User: The surface this binder covers is a mostly helical patch, with adjoining loops, on an HPr family phosphocarrier protein from Opitutaceae.

Target: MKTKIVRVPWPQGLHLLPAATIVRAAQRFRSSIHVRVGSRMSEATSILGLVVLCATLNTEVRIEIQGEDEREALHAVAACFESDPSTRP

Starting 94-residue minibinder: SKGKLFDIAIKFLVAADKAKSKKEMRKALKKSVEEAKKNVNGEDDEEELEKIEEQHEIFKKFVEEKFPDDPGMKYFLKIFEEFVEEVKKIVKSQ

Computed backbone of the complex, before any changes:
């Protein structure tokens, strides 16, 4: 199991567009991937589960990953928090 | 061909969220239903539909708990419900 804390970089928070980016990244892996904000948690493959976490700008988010490809999955999902989803190719 | 229905649902939700009017939301709905019709594959459509239905349940509970009197959120939920029902019809007609 691997965990990492990232911060929400988007002025509008974890809204549908960045959530879609996270889901698409997470879908590539076989690992179980969860995203936690305080006591609330969602599967990283659930677009509306991510949105309803209501993570605002600079909110700390815990990524929790367990599985055979957890290292690669952590890299891919954490990278989503370092980019503007509106400008990604 | 591979199952695309969940990806179509994701694109639909993003488009509906960006819509600035009920007319634009309905346009996104119509476009997404047509895309779903073109992309059923007869293999994993039921599994994809189950993923979409799970999203609908999550959002419905969220709206009912946090925004029970918000007409914009209620309308978005209504449009999402219509999308789910149309995709269900498409999958069951296979």
């Amino acid at each position: 199991m691997k965990t990492k804390i990232v911060r929400v970089p988007w002025p509008q928070g974890l809204h549908l567009l960045p959530a879609a980016t996270i889901v698409r990244a997470a879908q590539r892996f076989r690992s179980s991937i969860h995203v936690r904000v305080g006591s609330r948690m969602s599967e990283a493959t659930s677009i509306l589960g991510l949105v309803v976490l209501c993570a605002t700008l600079n909110t700390e988010v815990r990524i929790e990953i367990q599985g055979e490809d957890e290292r690669e999955a952590l890299h891919a999902v954490a990278a989503c928090f370092e980019s503007d989803p509106s400008t990604r190719p | 061909s591979k199952g695309k229905l969940f990806d179509i649902a994701i694109k639909f939700l993003v488009a509906a969220d960006k819509a600035k009017s009920k007319k634009e939301m309905r346009k996104a709905l119509k476009k997404s239903v047509e895309e779903a019709k073109k992309n059923v594959n007869g293999e994993d459509d039921e599994e994809e539909l189950e993923k979409i239905e799970e999203q609908h349940e999550i959002f419905k509970k969220f709206v009912e708990e946090k925004f029970p009197d918000d007409p914009g959120m209620k309308y978005f939920l209504k449009i999402f419900e219509e999308f789910v029902e149309e995709v269900k019809k498409i999958v069951k007609s296979q």

What's the predicted outcome of Asp7Asn?

Advisor: A large improvement, though all structures and binding effects here are computed, not measured. The starting binder has no reliable placement, whereas Asn7, in its first helix, hydrogen-bonds to target Gln27. An amide can both donate and accept hydrogen bonds, which may suit that partner. This becomes the best design so far.

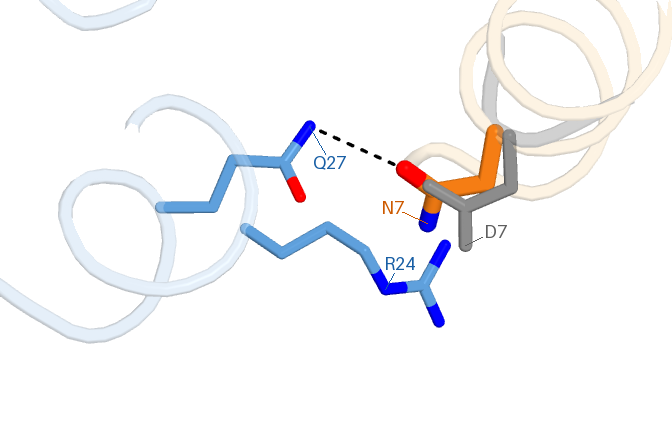
Asp7Asn near target Arg24 and Gln27, with the old side chain gray, the new one orange and target residues blue. These views use one predicted model apiece and draw its polar contacts as dashes; the text goes by what most predictions agree on, which may be fewer bonds.

User: Is Lys11His/Lys18Ala/Gln55Tyr/Ile58Leu likely to strengthen binding?

Advisor: No, it probably weakens it greatly, and the placement becomes uncertain. The lysines only graze the target, but in binder helix 3, Gln55 hydrogen-bonds to target Ser46 and the Ile47 and Leu48 backbone, while Ile58 rests on Leu48, Gly49 and Val52. Disturbing that pair could explain the loss, though neither mutation is isolated.

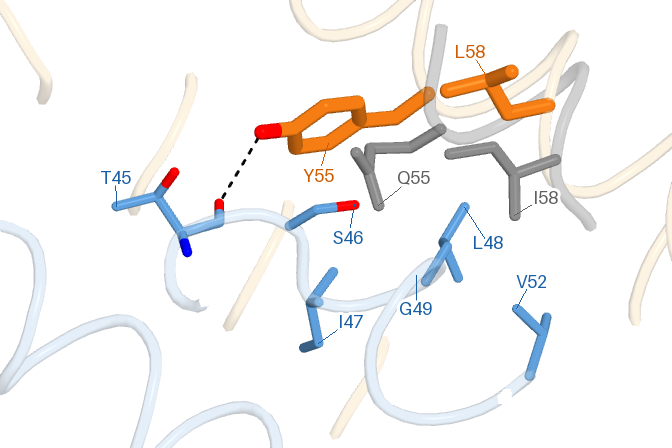
Gln55Tyr and Ile58Leu beside target residues Thr45 through Gly49 and Val52.

User: Label Phe76Tyr as a predicted gain, loss or neutral.

Advisor: Loss. In helix 4, Tyr76 leans on target Leu16, which phenylalanine only brushes, but binder Phe62 loses target Cys54 and binder Phe80 loses target Leu48. Accommodating the hydroxyl may cost packing elsewhere.

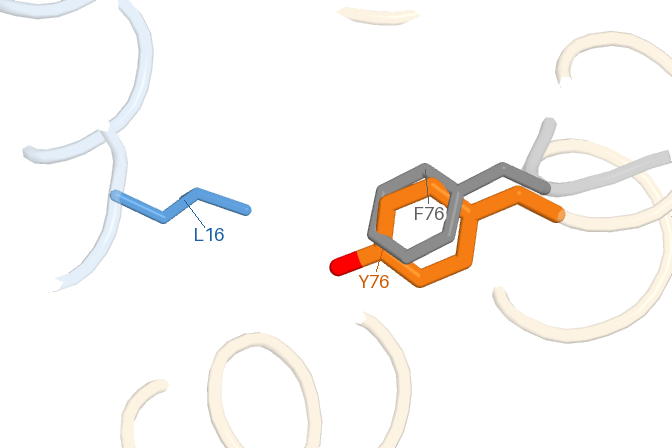
Phe76Tyr beside target Leu16.

User: Does Phe6Asn/Phe62Tyr strengthen binding?

Advisor: No, predicted binding gets much weaker, with no dependable pose. Binder Phe6 lightly touches target Val23, Gln27 and Thr45, while Phe62 covers target Val52 and Cys54. Both replacements add polarity near nonpolar surface, and either could be responsible.

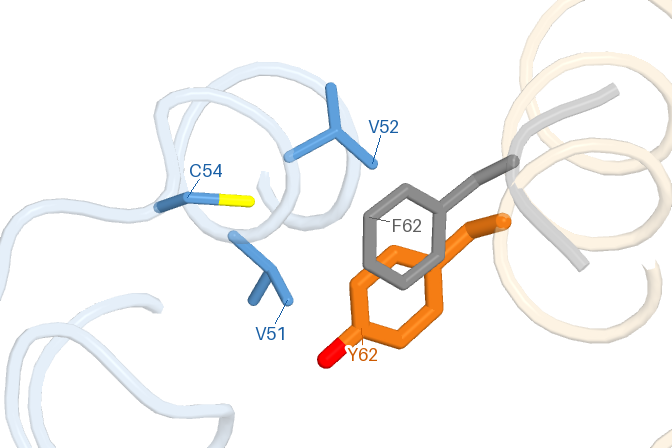
Phe62Tyr near target Val51, Val52 and Cys54.

User: Does Gly3Asn/Phe6Tyr enhance binding?

Advisor: Yes, it greatly enhances predicted binding and becomes the best design so far. Asn3, in a binder loop, lies against target Gln27, where glycine makes no lasting contact. Tyr6 turns a glancing contact into hydrogen bonds with the target backbone at Thr45 and Ile47, presumably through its hydroxyl. Either mutation, or both, could drive the gain.

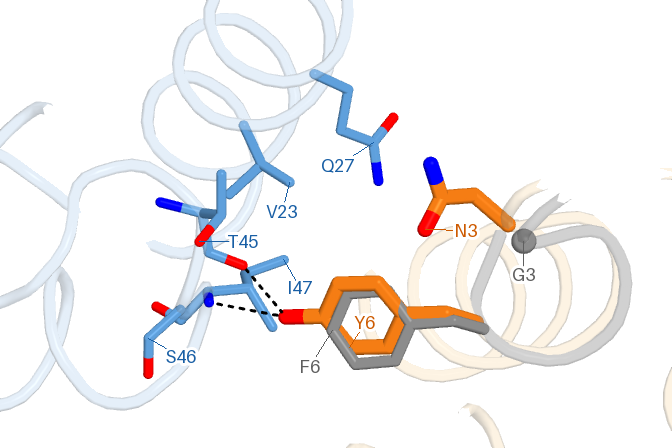
Phe6Tyr and Gly3Asn near target Val23, Gln27, Thr45 and Ile47.

User: What's the binding outcome of Ile10Leu/Leu13Phe?

Advisor: A large predicted reduction. In helix 1, position 10 keeps target Val23 and Ile47 but loses Ala20, while position 13 keeps Leu16 and trades Leu48 for Ile47. Binder Gln55 also loses its bond to the target's Ile47 backbone, and binder Phe80 leaves Leu48. Both replacements remain hydrophobic, suggesting that shape matters.

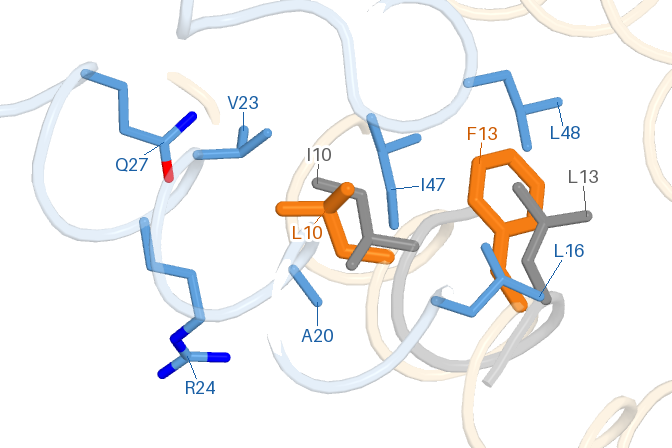
Ile10Leu and Leu13Phe near target Leu16, Ala20, Val23, Ile47 and Leu48.

User: Is Asn3Gly/Leu13Ala/Lys18Glu/Ser32Thr likely to strengthen binding?

Advisor: No, it probably weakens it sharply, leaving the pose unresolved. Binder Lys18 and Ser32 have no regular target partners. The likelier causes are removing the Asn3 side chain from target Gln27 and shortening Leu13, which spans target Leu16 and Leu48.

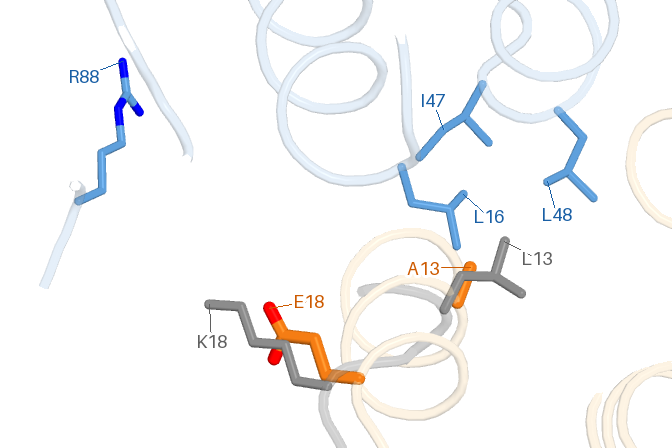
Leu13Ala and Lys18Glu with target Leu16, Ile47, Leu48 and Arg88.

User: Label Leu13His/Lys18Arg as gain, loss or neutral.

Advisor: A large predicted loss, with no trustworthy placement. Arginine preserves the charge at a binder position lacking steady contact, so suspicion falls on the polar histidine replacing a leucine that meets target Leu16 and Leu48.

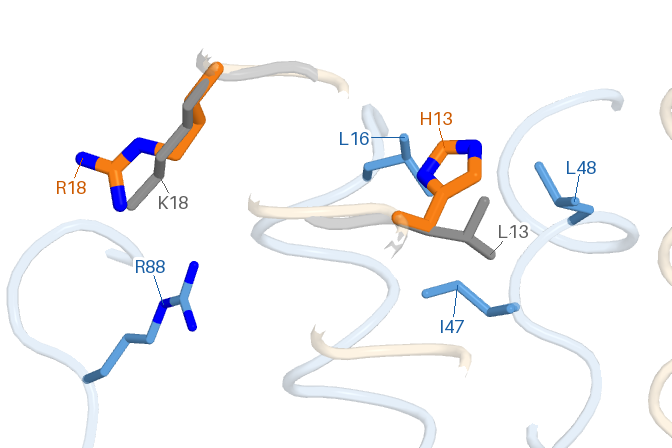
Leu13His and Lys18Arg laid onto the earlier pose, with target Leu16, Ile47, Leu48 and Arg88.

User: Does Leu13Glu/Phe80Leu strengthen binding?

Advisor: No, modelled binding gets much weaker and the pose is uncertain. Both original side chains touch target Leu48. Glutamate brings charge to that greasy surface, and leucine shrinks the helix 4 contact, so either may hurt.

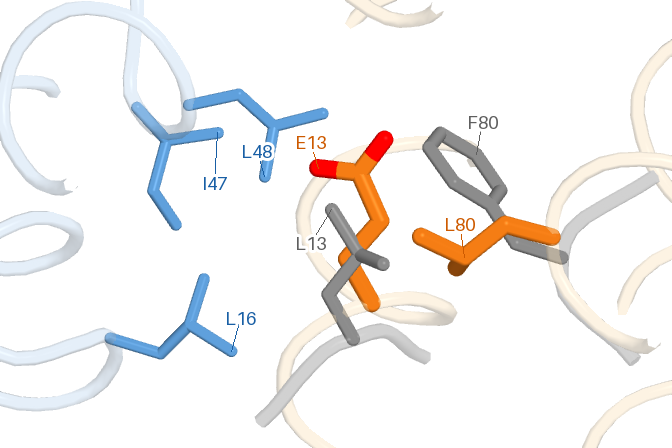
Leu13Glu and Phe80Leu near target Leu16, Ile47 and Leu48.

User: Does Phe59Val enhance binding?

Advisor: No, it greatly reduces predicted binding, and no clear pose remains. Phe59 in helix 3 presses on target Leu48, which valine may be too short to reach.

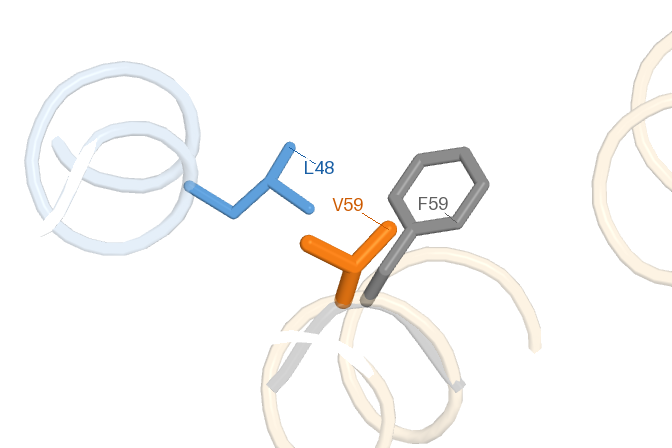
Phe59Val laid onto the earlier pose, beside target Leu48.

User: What's the binding outcome of Phe62Met?

Advisor: A large predicted reduction. Methionine keeps target Val52 but loses Cys54. Along the same binder helix, Gln55 loses its bond to the target's Ile47 backbone and Ile58 leaves target Gly49. The rigid ring may help seat this whole helix.

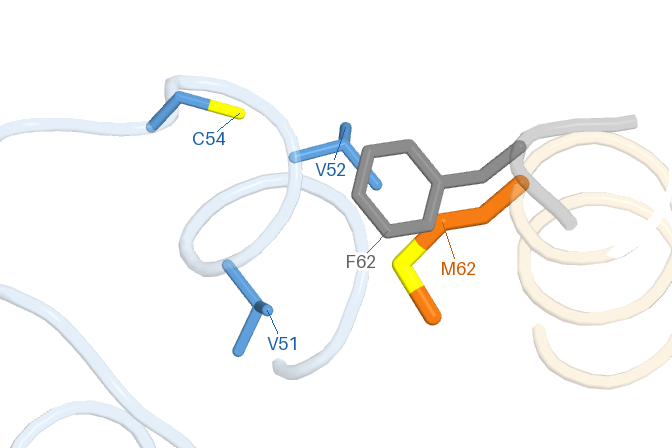
Phe62Met near target Val51, Val52 and Cys54.

User: Is Asn7Met likely to strengthen binding?

Advisor: No, it probably weakens it substantially. Methionine lies against target Arg24 but gives up the hydrogen bond to Gln27. Together with the aspartate result, this suggests the position favors a neutral amide.

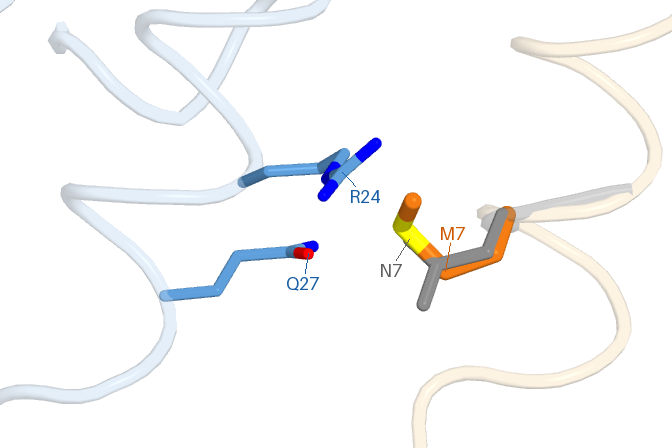
Asn7Met near target Arg24 and Gln27.

User: Label Val14Ser/Lys51Glu/Ile58Thr/Phe62Val as gain, loss or neutral.

Advisor: A large predicted loss, without a credible pose. Binder Lys51 has no steady partner here, but Val14 touches target Leu16, and Ile58 and Phe62 together cover target Leu48, Gly49, Val52 and Cys54. Smaller or more polar replacements plausibly erode that packing, though their effects cannot be separated.

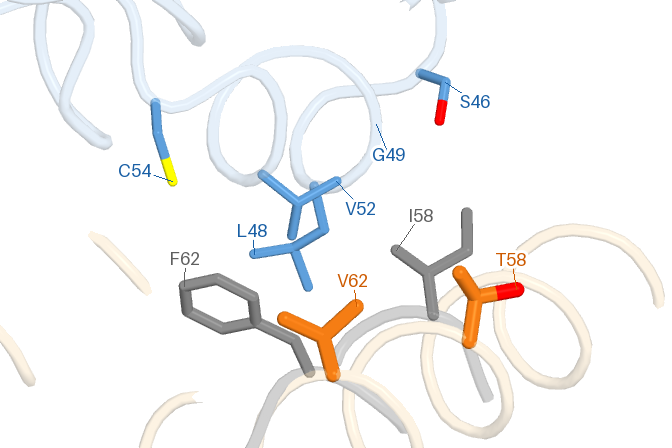
Ile58Thr and Phe62Val laid onto the earlier pose, near target Leu48, Gly49, Val52 and Cys54.

User: Does Leu13Tyr strengthen binding?

Advisor: No, predicted binding gets much weaker. Tyrosine keeps target Leu16 and Leu48 and adds Ile47, but the binder shifts: its Asn3 leaves target Gln27, and its Gln55 loses the Ser46 hydrogen bond and packing against Ile47. The ring seems too bulky for this spot.

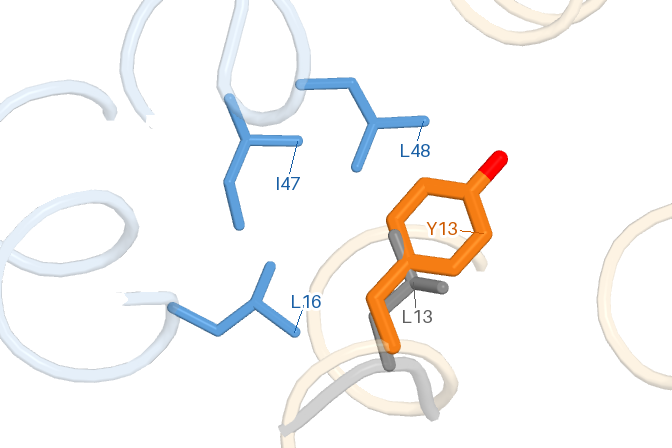
Leu13Tyr near target Leu16, Ile47 and Leu48.

User: Does Phe59Ile enhance binding?

Advisor: No, it sharply reduces modelled binding and leaves the placement in doubt. As with valine, a smaller branched side chain apparently cannot replace the ring against target Leu48.

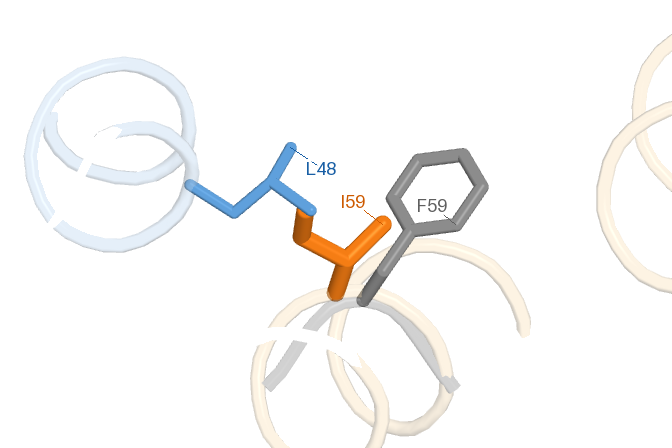
Phe59Ile laid onto the earlier pose, beside target Leu48.

User: What's the binding outcome of Gln55Asp?

Advisor: A predicted improvement, making this the best design so far. Aspartate keeps the hydrogen bond to target Ser46 and nestles against Leu48, but drops glutamine's backbone bonds and Ile47 packing. Binder Lys51 gains a bond to the target's Thr45 backbone, while binder Ile58 leaves Leu48. A short carboxylate may suit the serine hydroxyl, though this mixed exchange doesn't fully explain the gain.

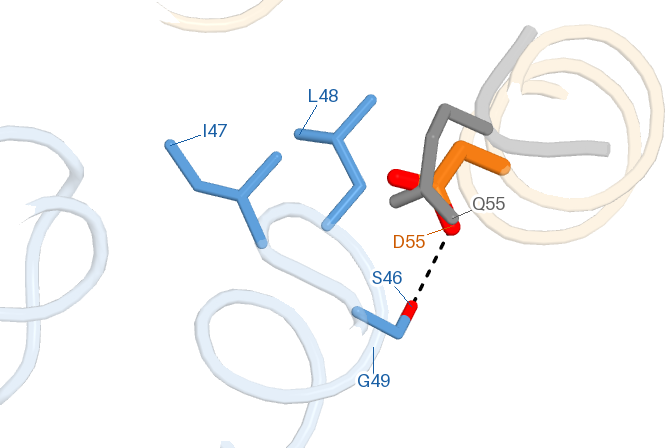
Gln55Asp beside target Ser46, Ile47, Leu48 and Gly49.

User: Is Ile10Val/Lys11Asp/Asn41Gly/Glu54Arg likely to strengthen binding?

Advisor: Yes, likely, and it becomes the best design so far. Binder Asp11 forms a salt bridge with target Arg24, which the like-charged lysine only skims. Val10 keeps target Ala20 and Ile47 but loses Val23, and binder positions 41 and 54 have no consistent contact before or after. The charge pairing is a plausible cause, but it isn't tested alone.

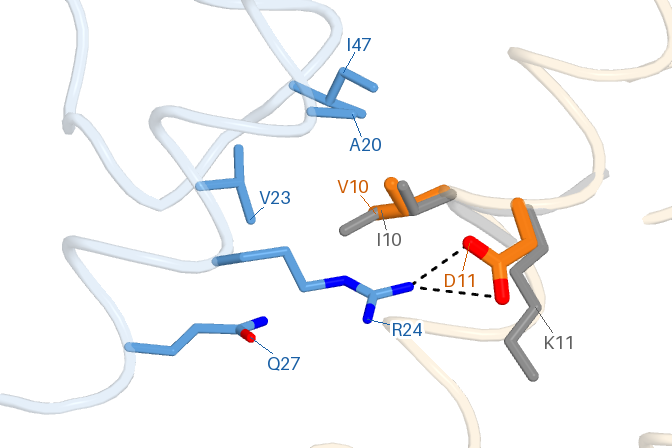
Ile10Val and Lys11Asp near target Ala20, Val23, Arg24 and Ile47.

User: Which design is best overall, and what does this target want?

Advisor: That last variant, which carries Gly3Asn/Phe6Tyr/Asp7Asn/Ile10Val/Lys11Asp/Asn41Gly/Glu54Arg/Gln55Asp. It has a confidently modelled interface and is predicted to bind far better than the start.

Final binder: SKNKLYNIAVDFLVAADKAKSKKEMRKALKKSVEEAKKNVGGEDDEEELEKIERDHEIFKKFVEEKFPDDPGMKYFLKIFEEFVEEVKKIVKSQ

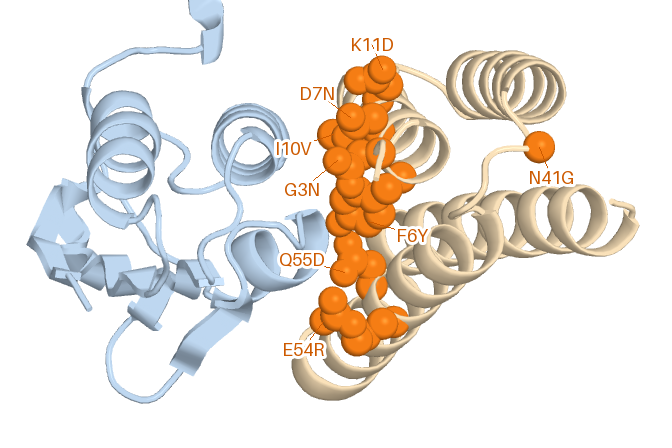
The final complex, with the target pale blue, the binder pale orange and side chains that differ from the start as orange spheres.

The predictions favor a closely fitted hydrophobic center. Binder Leu13, Phe59, Phe76 and Phe80 cover target Leu16 and Leu48, Val10 meets Ala20 and Ile47, and Ile58 and Phe62 cover the stretch containing Gly49, Val52 and Cys54.

Around it, they favor matched polar partners: binder Asn3 and Asn7 at target Gln27, binder Asp11 at Arg24, binder Tyr6 at the Thr45 and Ile47 backbone, binder Lys51 at Thr45, and binder Asp55 at Ser46 and, in the final model, the Leu48 backbone.

They disfavor aspartate or methionine at binder position 7, smaller side chains at 59, methionine at 62, and tyrosine at 13 or 76. Every variant replacing Leu13 fares much worse, though most carry other mutations. An added contact appears to be a poor trade when it unseats the neighboring ones.